Designing a nanobody against a bacterial helix-turn-helix regulator

The site on this bacterial helix-turn-helix transcriptional regulator poses a problem of mixed chemistry. Its helices put lysines and arginines close to aspartates, with leucines, valines and a tryptophan among them. A binder has to cover the greasy parts without stranding the charges. No binder described here has been made or assayed, and all structures and outcomes are computed.

The target sequence: MTTNKTVAKGIRDLEDLDAVFEALAHRSRRTILSILLIRGGAMTSRDIADRFSCAWATTSRHLGVLKNAGLVSVELDGREHIYRLNRDRLVTVAGGWIDRFRS

The starting nanobody: QVQLQESGGGLVQAGGSLRLSCAASERTLKTYSVGWFRQGPGKEREFAAAIDANDGTTYYADSVKGRFTISRDNDKNTVYLQMNSLKPDDTAVYYCAAVRGLFFGLVEEPSDYKYWGQGTQVTVSS

This is the structural model for those sequences.
Amino acid sequence: MTTNKTVAKGIRDLEDLDAVFEALAHRSRRTILSILLIRGGAMTSRDIADRFSCAWATTSRHLGVLKNAGLVSVELDGREHIYRLNRDRLVTVAGGWIDRFRS
Amino acid sequence: QVQLQESGGGLVQAGGSLRLSCAASERTLKTYSVGWFRQGPGKEREFAAAIDANDGTTYYADSVKGRFTISRDNDKNTVYLQMNSLKPDDTAVYYCAAVRGLFFGLVEEPSDYKYWGQGTQVTVSS
Repeated sequence: MTTNKTVAKGIRDLEDLDAVFEALAHRSRRTILSILLIRGGAMTSRDIADRFSCAWATTSRHLGVLKNAGLVSVELDGREHIYRLNRDRLVTVAGGWIDRFRS
Repeated sequence: QVQLQESGGGLVQAGGSLRLSCAASERTLKTYSVGWFRQGPGKEREFAAAIDANDGTTYYADSVKGRFTISRDNDKNTVYLQMNSLKPDDTAVYYCAAVRGLFFGLVEEPSDYKYWGQGTQVTVSS
């Protein structure tokens, strides 16, 4: 039997899915995630910016959107920001939903 | 594919405790939502407890709330069901079940889950 708490959590799950798909709905953000994966899951902010032709402000904005969706985390190591891919979240939230469409 | 193996069932006296385990051998359960179902003699399979993959939100059937605790150990790739204050009515075959990703509110029906273990018998004597 579905309770009010179960319904509320189901809505939050859909909102979580929305946030992830909105973050993925930009080619630069998908490229950042792909580069992070290829590079072993972590890169400095400088390394990320070097792979793009855009200004750092634009790159920083995309990283912010990814961070707010929980798809990357950021940590300060000395004077550098290190961005890490949250692969498990991407797979669990978006991948799990897509996988439901497989028979 | 995920293959699930339950363990920890057995015979226990009323008031006693058991801990059931659900393990996967080839794939991590970290990205799966996991549930426990039970089927008593002459009864339909019914929901007991579940734990979400993302934030570990737990769900319990009213009949087990306060007595059963579901938990997850991602390092051991195992989900546990701690069963305390057991009653004869808890006698059942207990099944572990899994579905990838979040529940999206689809928690308590057997059809909400794709992968199933073989079950482990729990018998509670008076």

Residues are numbered sequentially along each chain, with no antibody scheme. The nanobody meets the site with its three binding loops, CDR1, CDR2 and CDR3. Each round makes substitutions in the working design, the best so far, and is compared with it.

What happens on changing threonine 57 to isoleucine? This CDR2 threonine rests against the target's Lys9. The variant underperforms in silico. Isoleucine keeps that contact, but the binder's Asn54 moves its hydrogen bond from target Asp16 to Thr92, and CDR3 loses a backbone hydrogen bond to target Arg100. These shifts may outweigh any benefit of a greasier side chain.

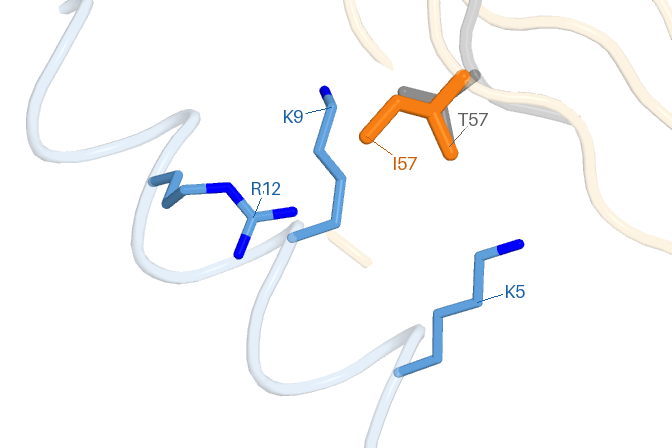
Threonine 57 to isoleucine near target Lys5, Lys9 and Arg12, with the old side chain gray, the new one orange and the target's residues blue. In every panel, a dashed line is a polar contact in that particular model; some don't hold up in repeat predictions, and the text doesn't count them.

How does CDR3 take glycine 101 to aspartate, leucine 102 to valine and glutamate 108 to glutamine? The glycine grazes the target's Thr92, Gly96 and Arg100, and the glutamate its N-terminal end. The leucine lies against target Asp13 and Val93, its backbone bonded to Arg100. The set is predicted to destabilize the complex severely. No reliable binding arrangement emerges, and the substitutions cannot be judged separately.

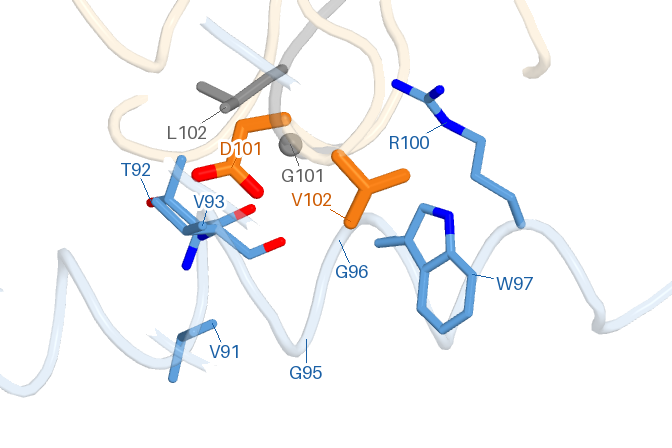
Leucine 102 to valine and glycine 101 to aspartate, overlaid on the earlier pose near target Thr92, Val93, Gly96 and Arg100.

What about tyrosine 59 to methionine, arginine 100 to histidine and leucine 102 to proline? The CDR2 tyrosine touches the target's Thr6, the arginine its Gly96 and Asp99, and the leucine its Asp13 and Val93. This combination outperforms in silico and becomes the working design.

Methionine spreads across target Lys5, Thr6 and Lys9. Histidine adds contact with target Gly95 and a hydrogen bond to Asp99, while proline sits against Asp13 and Thr92. Both keep their backbone bonds to target Arg100, and the binder's Asp55 gains a salt bridge to target Arg12. A closer fit and a stiffer loop could both help, though no single substitution can take the credit.

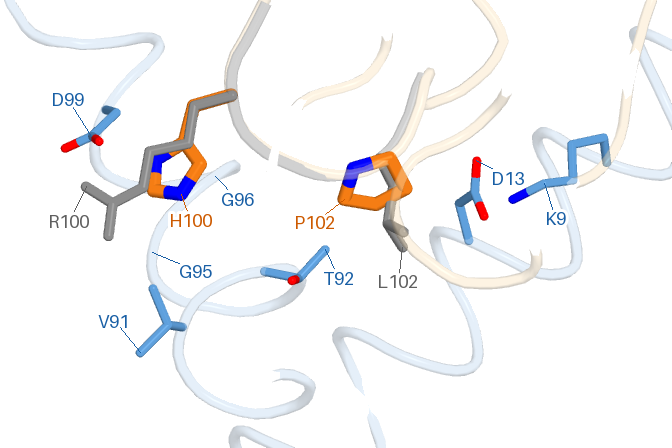
Arginine 100 to histidine and leucine 102 to proline near target Asp13, Thr92, Gly95, Gly96 and Asp99.

Next, what comes of threonine 57 to glutamine, proline 102 to arginine and phenylalanine 103 to arginine? The threonine contacts the target's Lys9, the proline its Asp13 and Thr92, and the phenylalanine just brushes Asp13 and Arg100. The variant underperforms badly in silico, with no dependable placement on the target. Long cations may sit poorly between target Lys9 and Arg100, although losing the proline or threonine could also matter.

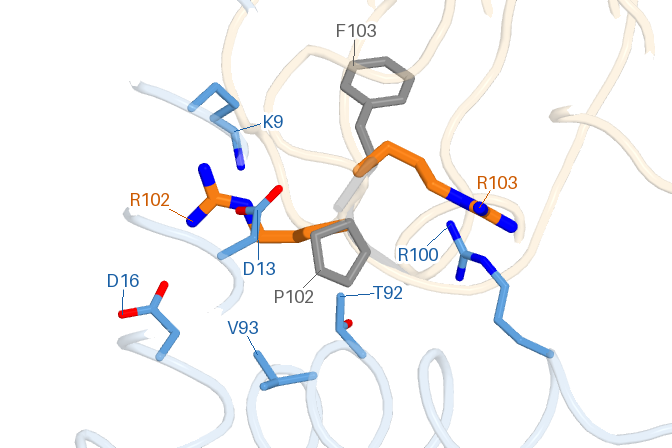
Proline 102 to arginine and phenylalanine 103 to arginine, overlaid on the earlier pose near target Lys9, Asp13, Thr92 and Arg100.

How do valine 99 to isoleucine, phenylalanine 103 to serine and phenylalanine 104 to histidine fare? The valine touches the target's Arg100, and Phe103 makes only glancing contact. Phe104 nestles among target Asp13, Leu17, Trp97 and Arg100, with a backbone hydrogen bond to Asp13. Together the substitutions are predicted to destabilize the complex. Isoleucine keeps the valine's contact and serine hardly engages, while histidine retains only Asp13. Lost hydrophobic packing is a plausible cause, though it is not isolated here.

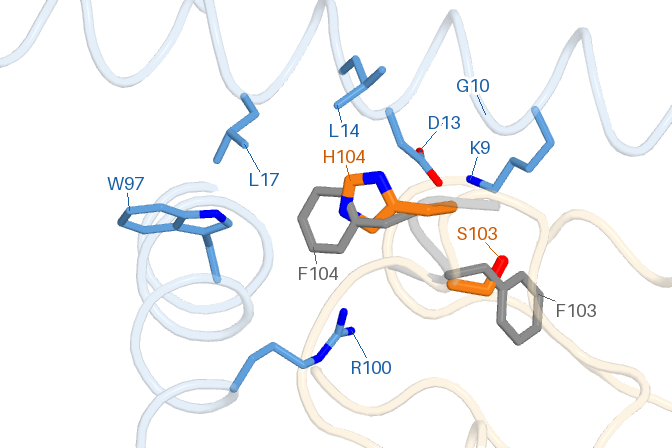
Phenylalanine 104 to histidine and phenylalanine 103 to serine near target Asp13, Leu17, Trp97 and Arg100.

What does aspartate 52 to asparagine do? This CDR2 aspartate forms a salt bridge with the target's Lys9, but also lies near the like charge of Asp13. In silico, the variant underperforms by a wide margin and yields no credible complex. Asparagine keeps the shape and removes the charge, so the attraction to the lysine probably matters more than the nearby repulsion.

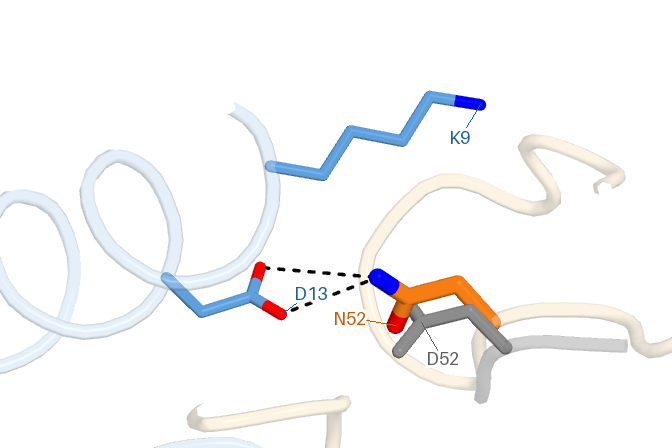
Aspartate 52 to asparagine beside target Lys9 and Asp13.

What follows from threonine 31 to glutamine, aspartate 52 to tryptophan and histidine 100 to asparagine? The CDR1 threonine leans on the target's Thr92, the aspartate pairs with its Lys9, and the histidine bonds to its Asp99. A large destabilization is predicted, and the nanobody's position becomes uncertain. Removing the charge at 52 could suffice, as the previous round suggests, so little is learned about the other two.

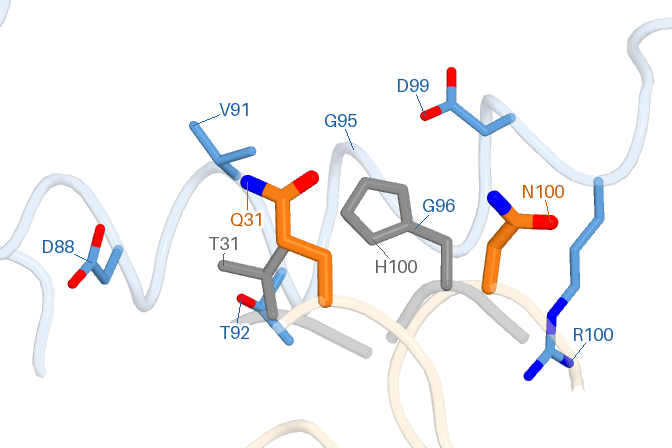
Histidine 100 to asparagine and threonine 31 to glutamine near target Thr92, Gly95, Gly96 and Asp99.

What is the effect of phenylalanine 104 to tyrosine? The existing ring touches the target's Asp13, Leu17, Trp97 and Arg100. The two designs perform about equally in silico, and phenylalanine stays. Tyrosine keeps target Asp13 and Arg100 but trades Leu17 and Trp97 for Leu14. Elsewhere, the binder's Thr57 and Lys114 gain hydrogen bonds while its His100 loses one. A large aromatic ring seems to serve with or without the hydroxyl.

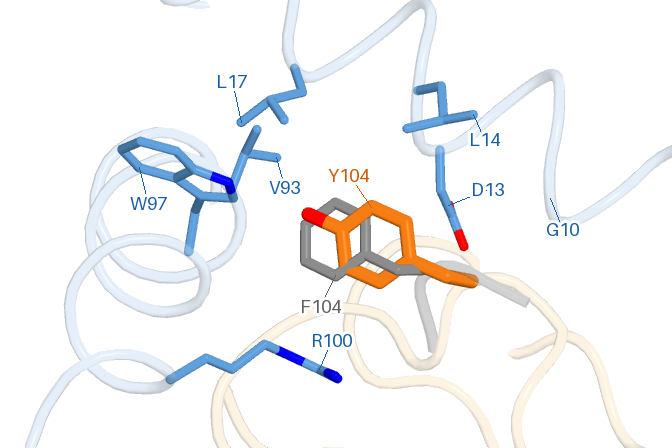
Phenylalanine 104 to tyrosine among target Asp13, Leu14, Leu17, Trp97 and Arg100.

And aspartate 55 to glutamine? This CDR2 residue forms salt bridges with both Lys9 and Arg12 of the target. The substitution is predicted to destabilize the complex. Glutamine finds no lasting contact, presumably because a neutral amide is a poor replacement for a carboxylate between two positive side chains.

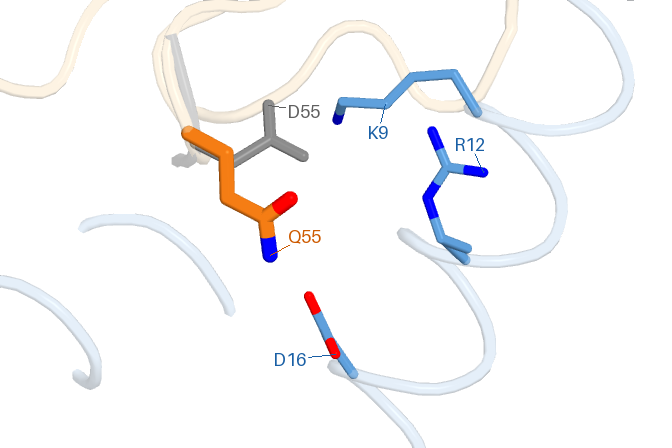
Aspartate 55 to glutamine near target Lys9, Arg12 and Asp16.

How does the loop respond to histidine 100 to glycine, glycine 101 to asparagine and phenylalanine 104 to histidine? His100 covers the target's Gly95, Gly96 and Asp99, Gly101 skims the same helix, and Phe104 reaches its Leu17 and Trp97. The result underperforms heavily in silico and has no trustworthy docked structure. Giving up two well-packed side chains while moving the loop's flexible point may be too much at once.

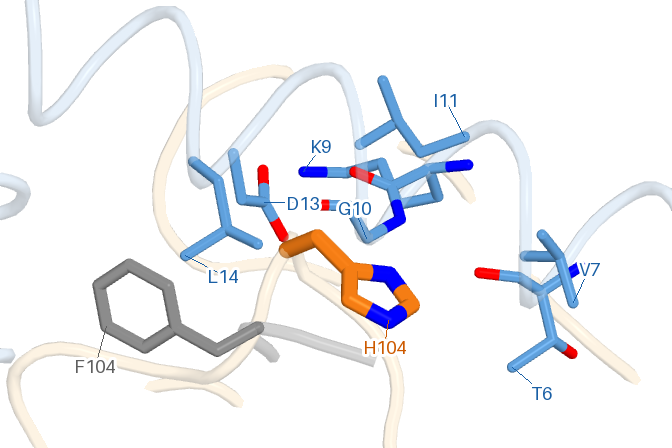
Phenylalanine 104 to histidine, overlaid on the earlier pose near target Lys9, Gly10, Asp13 and Leu14.

What of methionine 59 to leucine, valine 99 to serine and glycine 101 to threonine? The methionine spans the target's Lys5, Thr6 and Lys9, the valine meets its Arg100, and the glycine lies lightly against its Gly96. These are predicted to destabilize the complex greatly, leaving no clear binding mode. Any of them could be responsible, though replacing Gly101 is shared with other sets that fare as poorly.

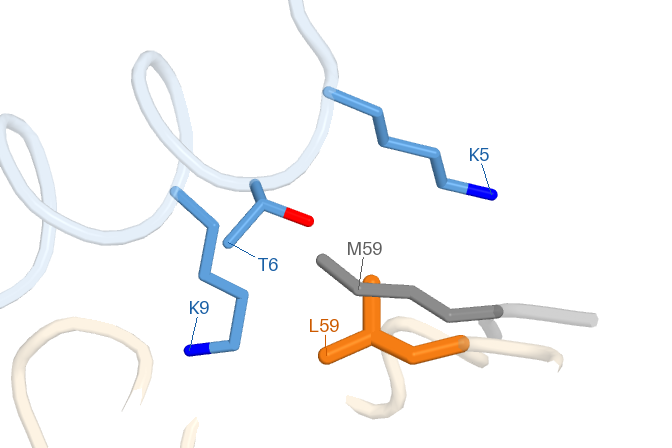
Methionine 59 to leucine beside target Lys5, Thr6 and Lys9.

Where do aspartate 52 to glutamate, phenylalanine 103 to isoleucine and phenylalanine 104 to threonine lead? The aspartate pairs with the target's Lys9, Phe103 is only loosely engaged, and Phe104 sits against target Leu17 and Trp97. The variant falls far behind in silico, without a convincing pose. Glutamate preserves the charge, but its extra length cannot be assessed while both rings are also missing.

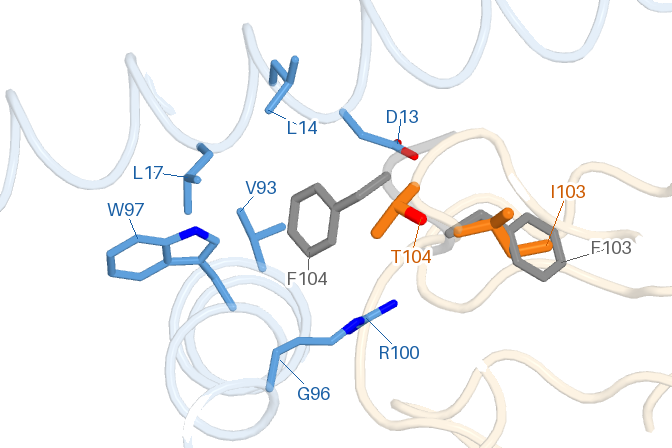
Phenylalanine 104 to threonine and phenylalanine 103 to isoleucine, overlaid on the earlier pose near target Asp13, Leu17, Trp97 and Arg100.

What does phenylalanine 104 to isoleucine do by itself? The ring lies between the target's Asp13, Leu17, Trp97 and Arg100. The prediction is a severe destabilization, with no well-defined complex. Since tyrosine is tolerated, the site appears to need a broad, flat ring, which a shorter branched side chain cannot supply however hydrophobic it is.

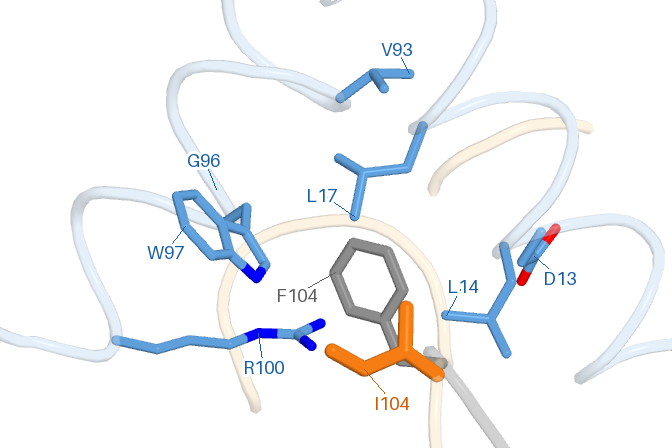
Phenylalanine 104 to isoleucine among target Asp13, Leu17, Trp97 and Arg100.

How about threonine 31 to asparagine? In CDR1, the threonine rests on the target's Thr92. Predicted stability is essentially unchanged, so threonine remains. Asparagine hydrogen-bonds to that same target residue, and the binder's His100 gains a bond to the backbone of target Val91. The new bonds may only repay the lost packing and displaced water.

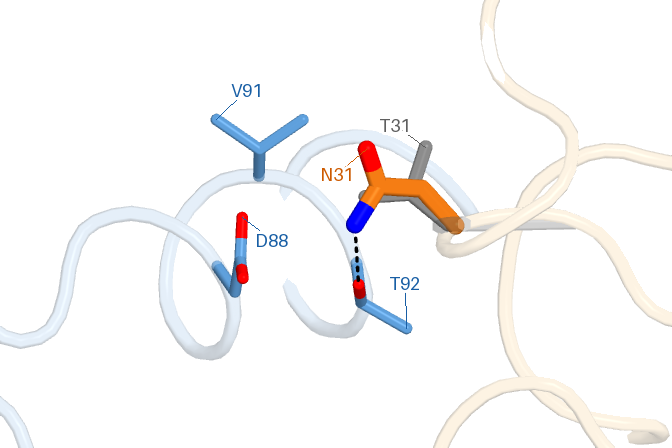
Threonine 31 to asparagine near target Asp88, Val91 and Thr92.

What results from alanine 53 to methionine, threonine 58 to lysine and glycine 101 to serine? The alanine and glycine both graze the target's Thr92, and the threonine's backbone bonds to its Lys5. This set underperforms sharply in silico, and its placement is unresolved. Added bulk, a new positive charge near target Lys5 and the loss of glycine are all possible causes.

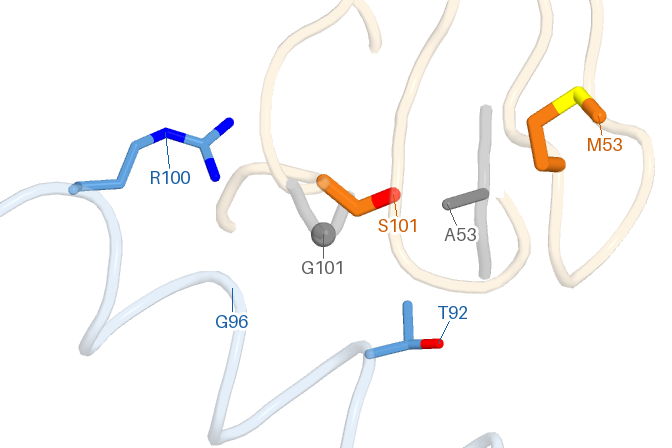
Glycine 101 to serine and alanine 53 to methionine, overlaid on the earlier pose near target Thr92, Gly96 and Arg100.

What happens with glycine 105 to leucine? This CDR3 glycine has faint contact with the target's Thr6, Gly10 and Asp13. The substitution is predicted to destabilize the complex. Leucine does pack against target Val7, Gly10 and Leu14, and the binder's Phe103 gains a backbone bond to target Asp13. However, the binder's Asp55 loses its salt bridge to target Arg12, so the bulk may nudge CDR2 out of position.

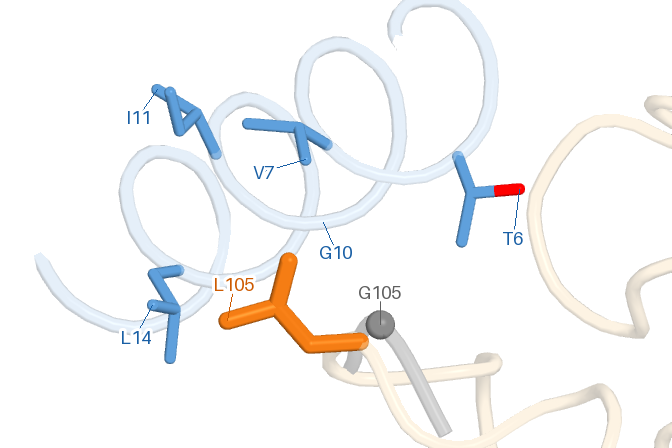
Glycine 105 to leucine near target Val7, Gly10 and Leu14.

How does asparagine 54 to leucine fare? The CDR2 asparagine hydrogen-bonds to the target's Asp16. The variant outperforms in silico and is carried forward as the working design. Leucine gives up that bond but lies against target Asp16, Thr92 and Val93. The binder's His100 also reaches target Val91, and its Phe103 adds a backbone bond to target Arg100. Covering this partly nonpolar patch is probably worth more than a hydrogen bond that water can replace.

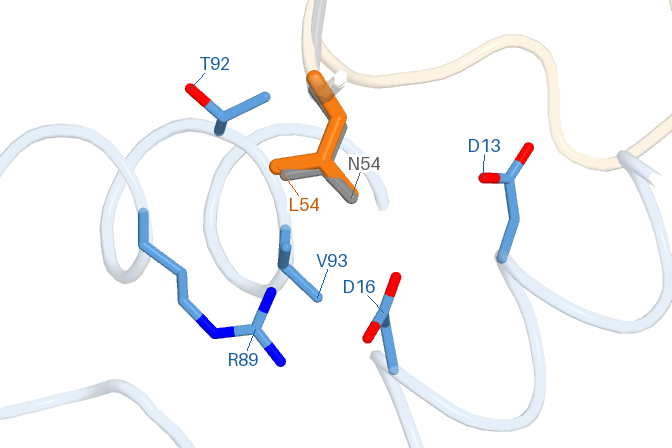
Asparagine 54 to leucine near target Asp16, Thr92 and Val93.

What about glycine 101 to lysine? The glycine sits just off the target's Thr92, Gly96 and Arg100. The substitution is predicted to destabilize the complex drastically, and no reliable pose remains. Every variant replacing this glycine fares as badly, even with serine, although only lysine is tried alone. The loop likely needs glycine's backbone freedom or has no room for a side chain.

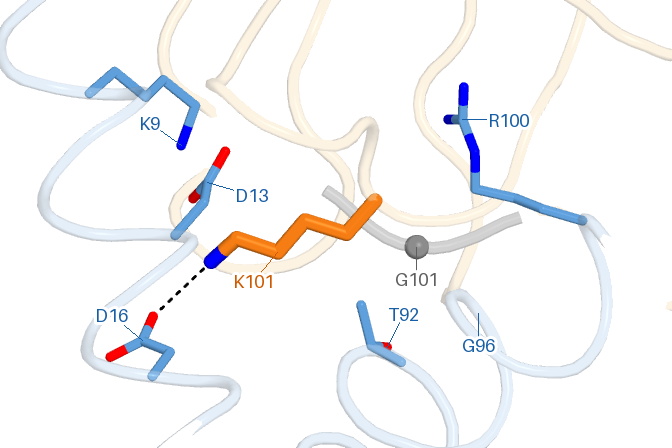
Glycine 101 to lysine near target Thr92, Gly96 and Arg100.

The best design overall carries asparagine 54 to leucine, tyrosine 59 to methionine, arginine 100 to histidine and leucine 102 to proline. It outperforms the starting nanobody in silico, and its modelled interface is moderately confident.

Its sequence: QVQLQESGGGLVQAGGSLRLSCAASERTLKTYSVGWFRQGPGKEREFAAAIDALDGTTMYADSVKGRFTISRDNDKNTVYLQMNSLKPDDTAVYYCAAVHGPFFGLVEEPSDYKYWGQGTQVTVSS

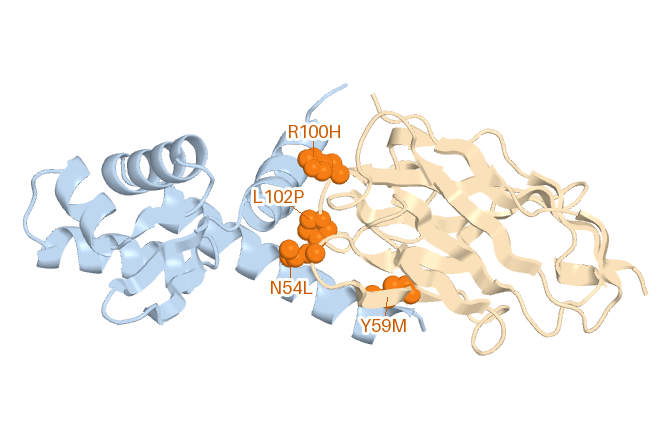
The whole final complex, with the target pale blue, the binder pale orange and the side chains that differ from the start as orange spheres.

For this target, the predictions favor a CDR2 with aspartates at 52 and 55 facing the target's Lys9 and Arg12, and leucine at 54 over its Thr92 and Val93. In CDR3, they favor glycine at 101 and a large aromatic ring at 104, either phenylalanine or tyrosine. Met59, His100 and Pro102 are supported as a group, with the latter two holding backbone bonds to target Arg100. In CDR1, Lys30 pairs with target Asp88 but is never varied, and position 31 accepts threonine or asparagine.

The predictions argue against neutralizing either aspartate, shrinking the ring at 104, adding a side chain at 101, or putting isoleucine at 57 or leucine at 105. Extra hydrophobic contact appears to pay here only when the surrounding salt bridges and backbone hydrogen bonds survive it.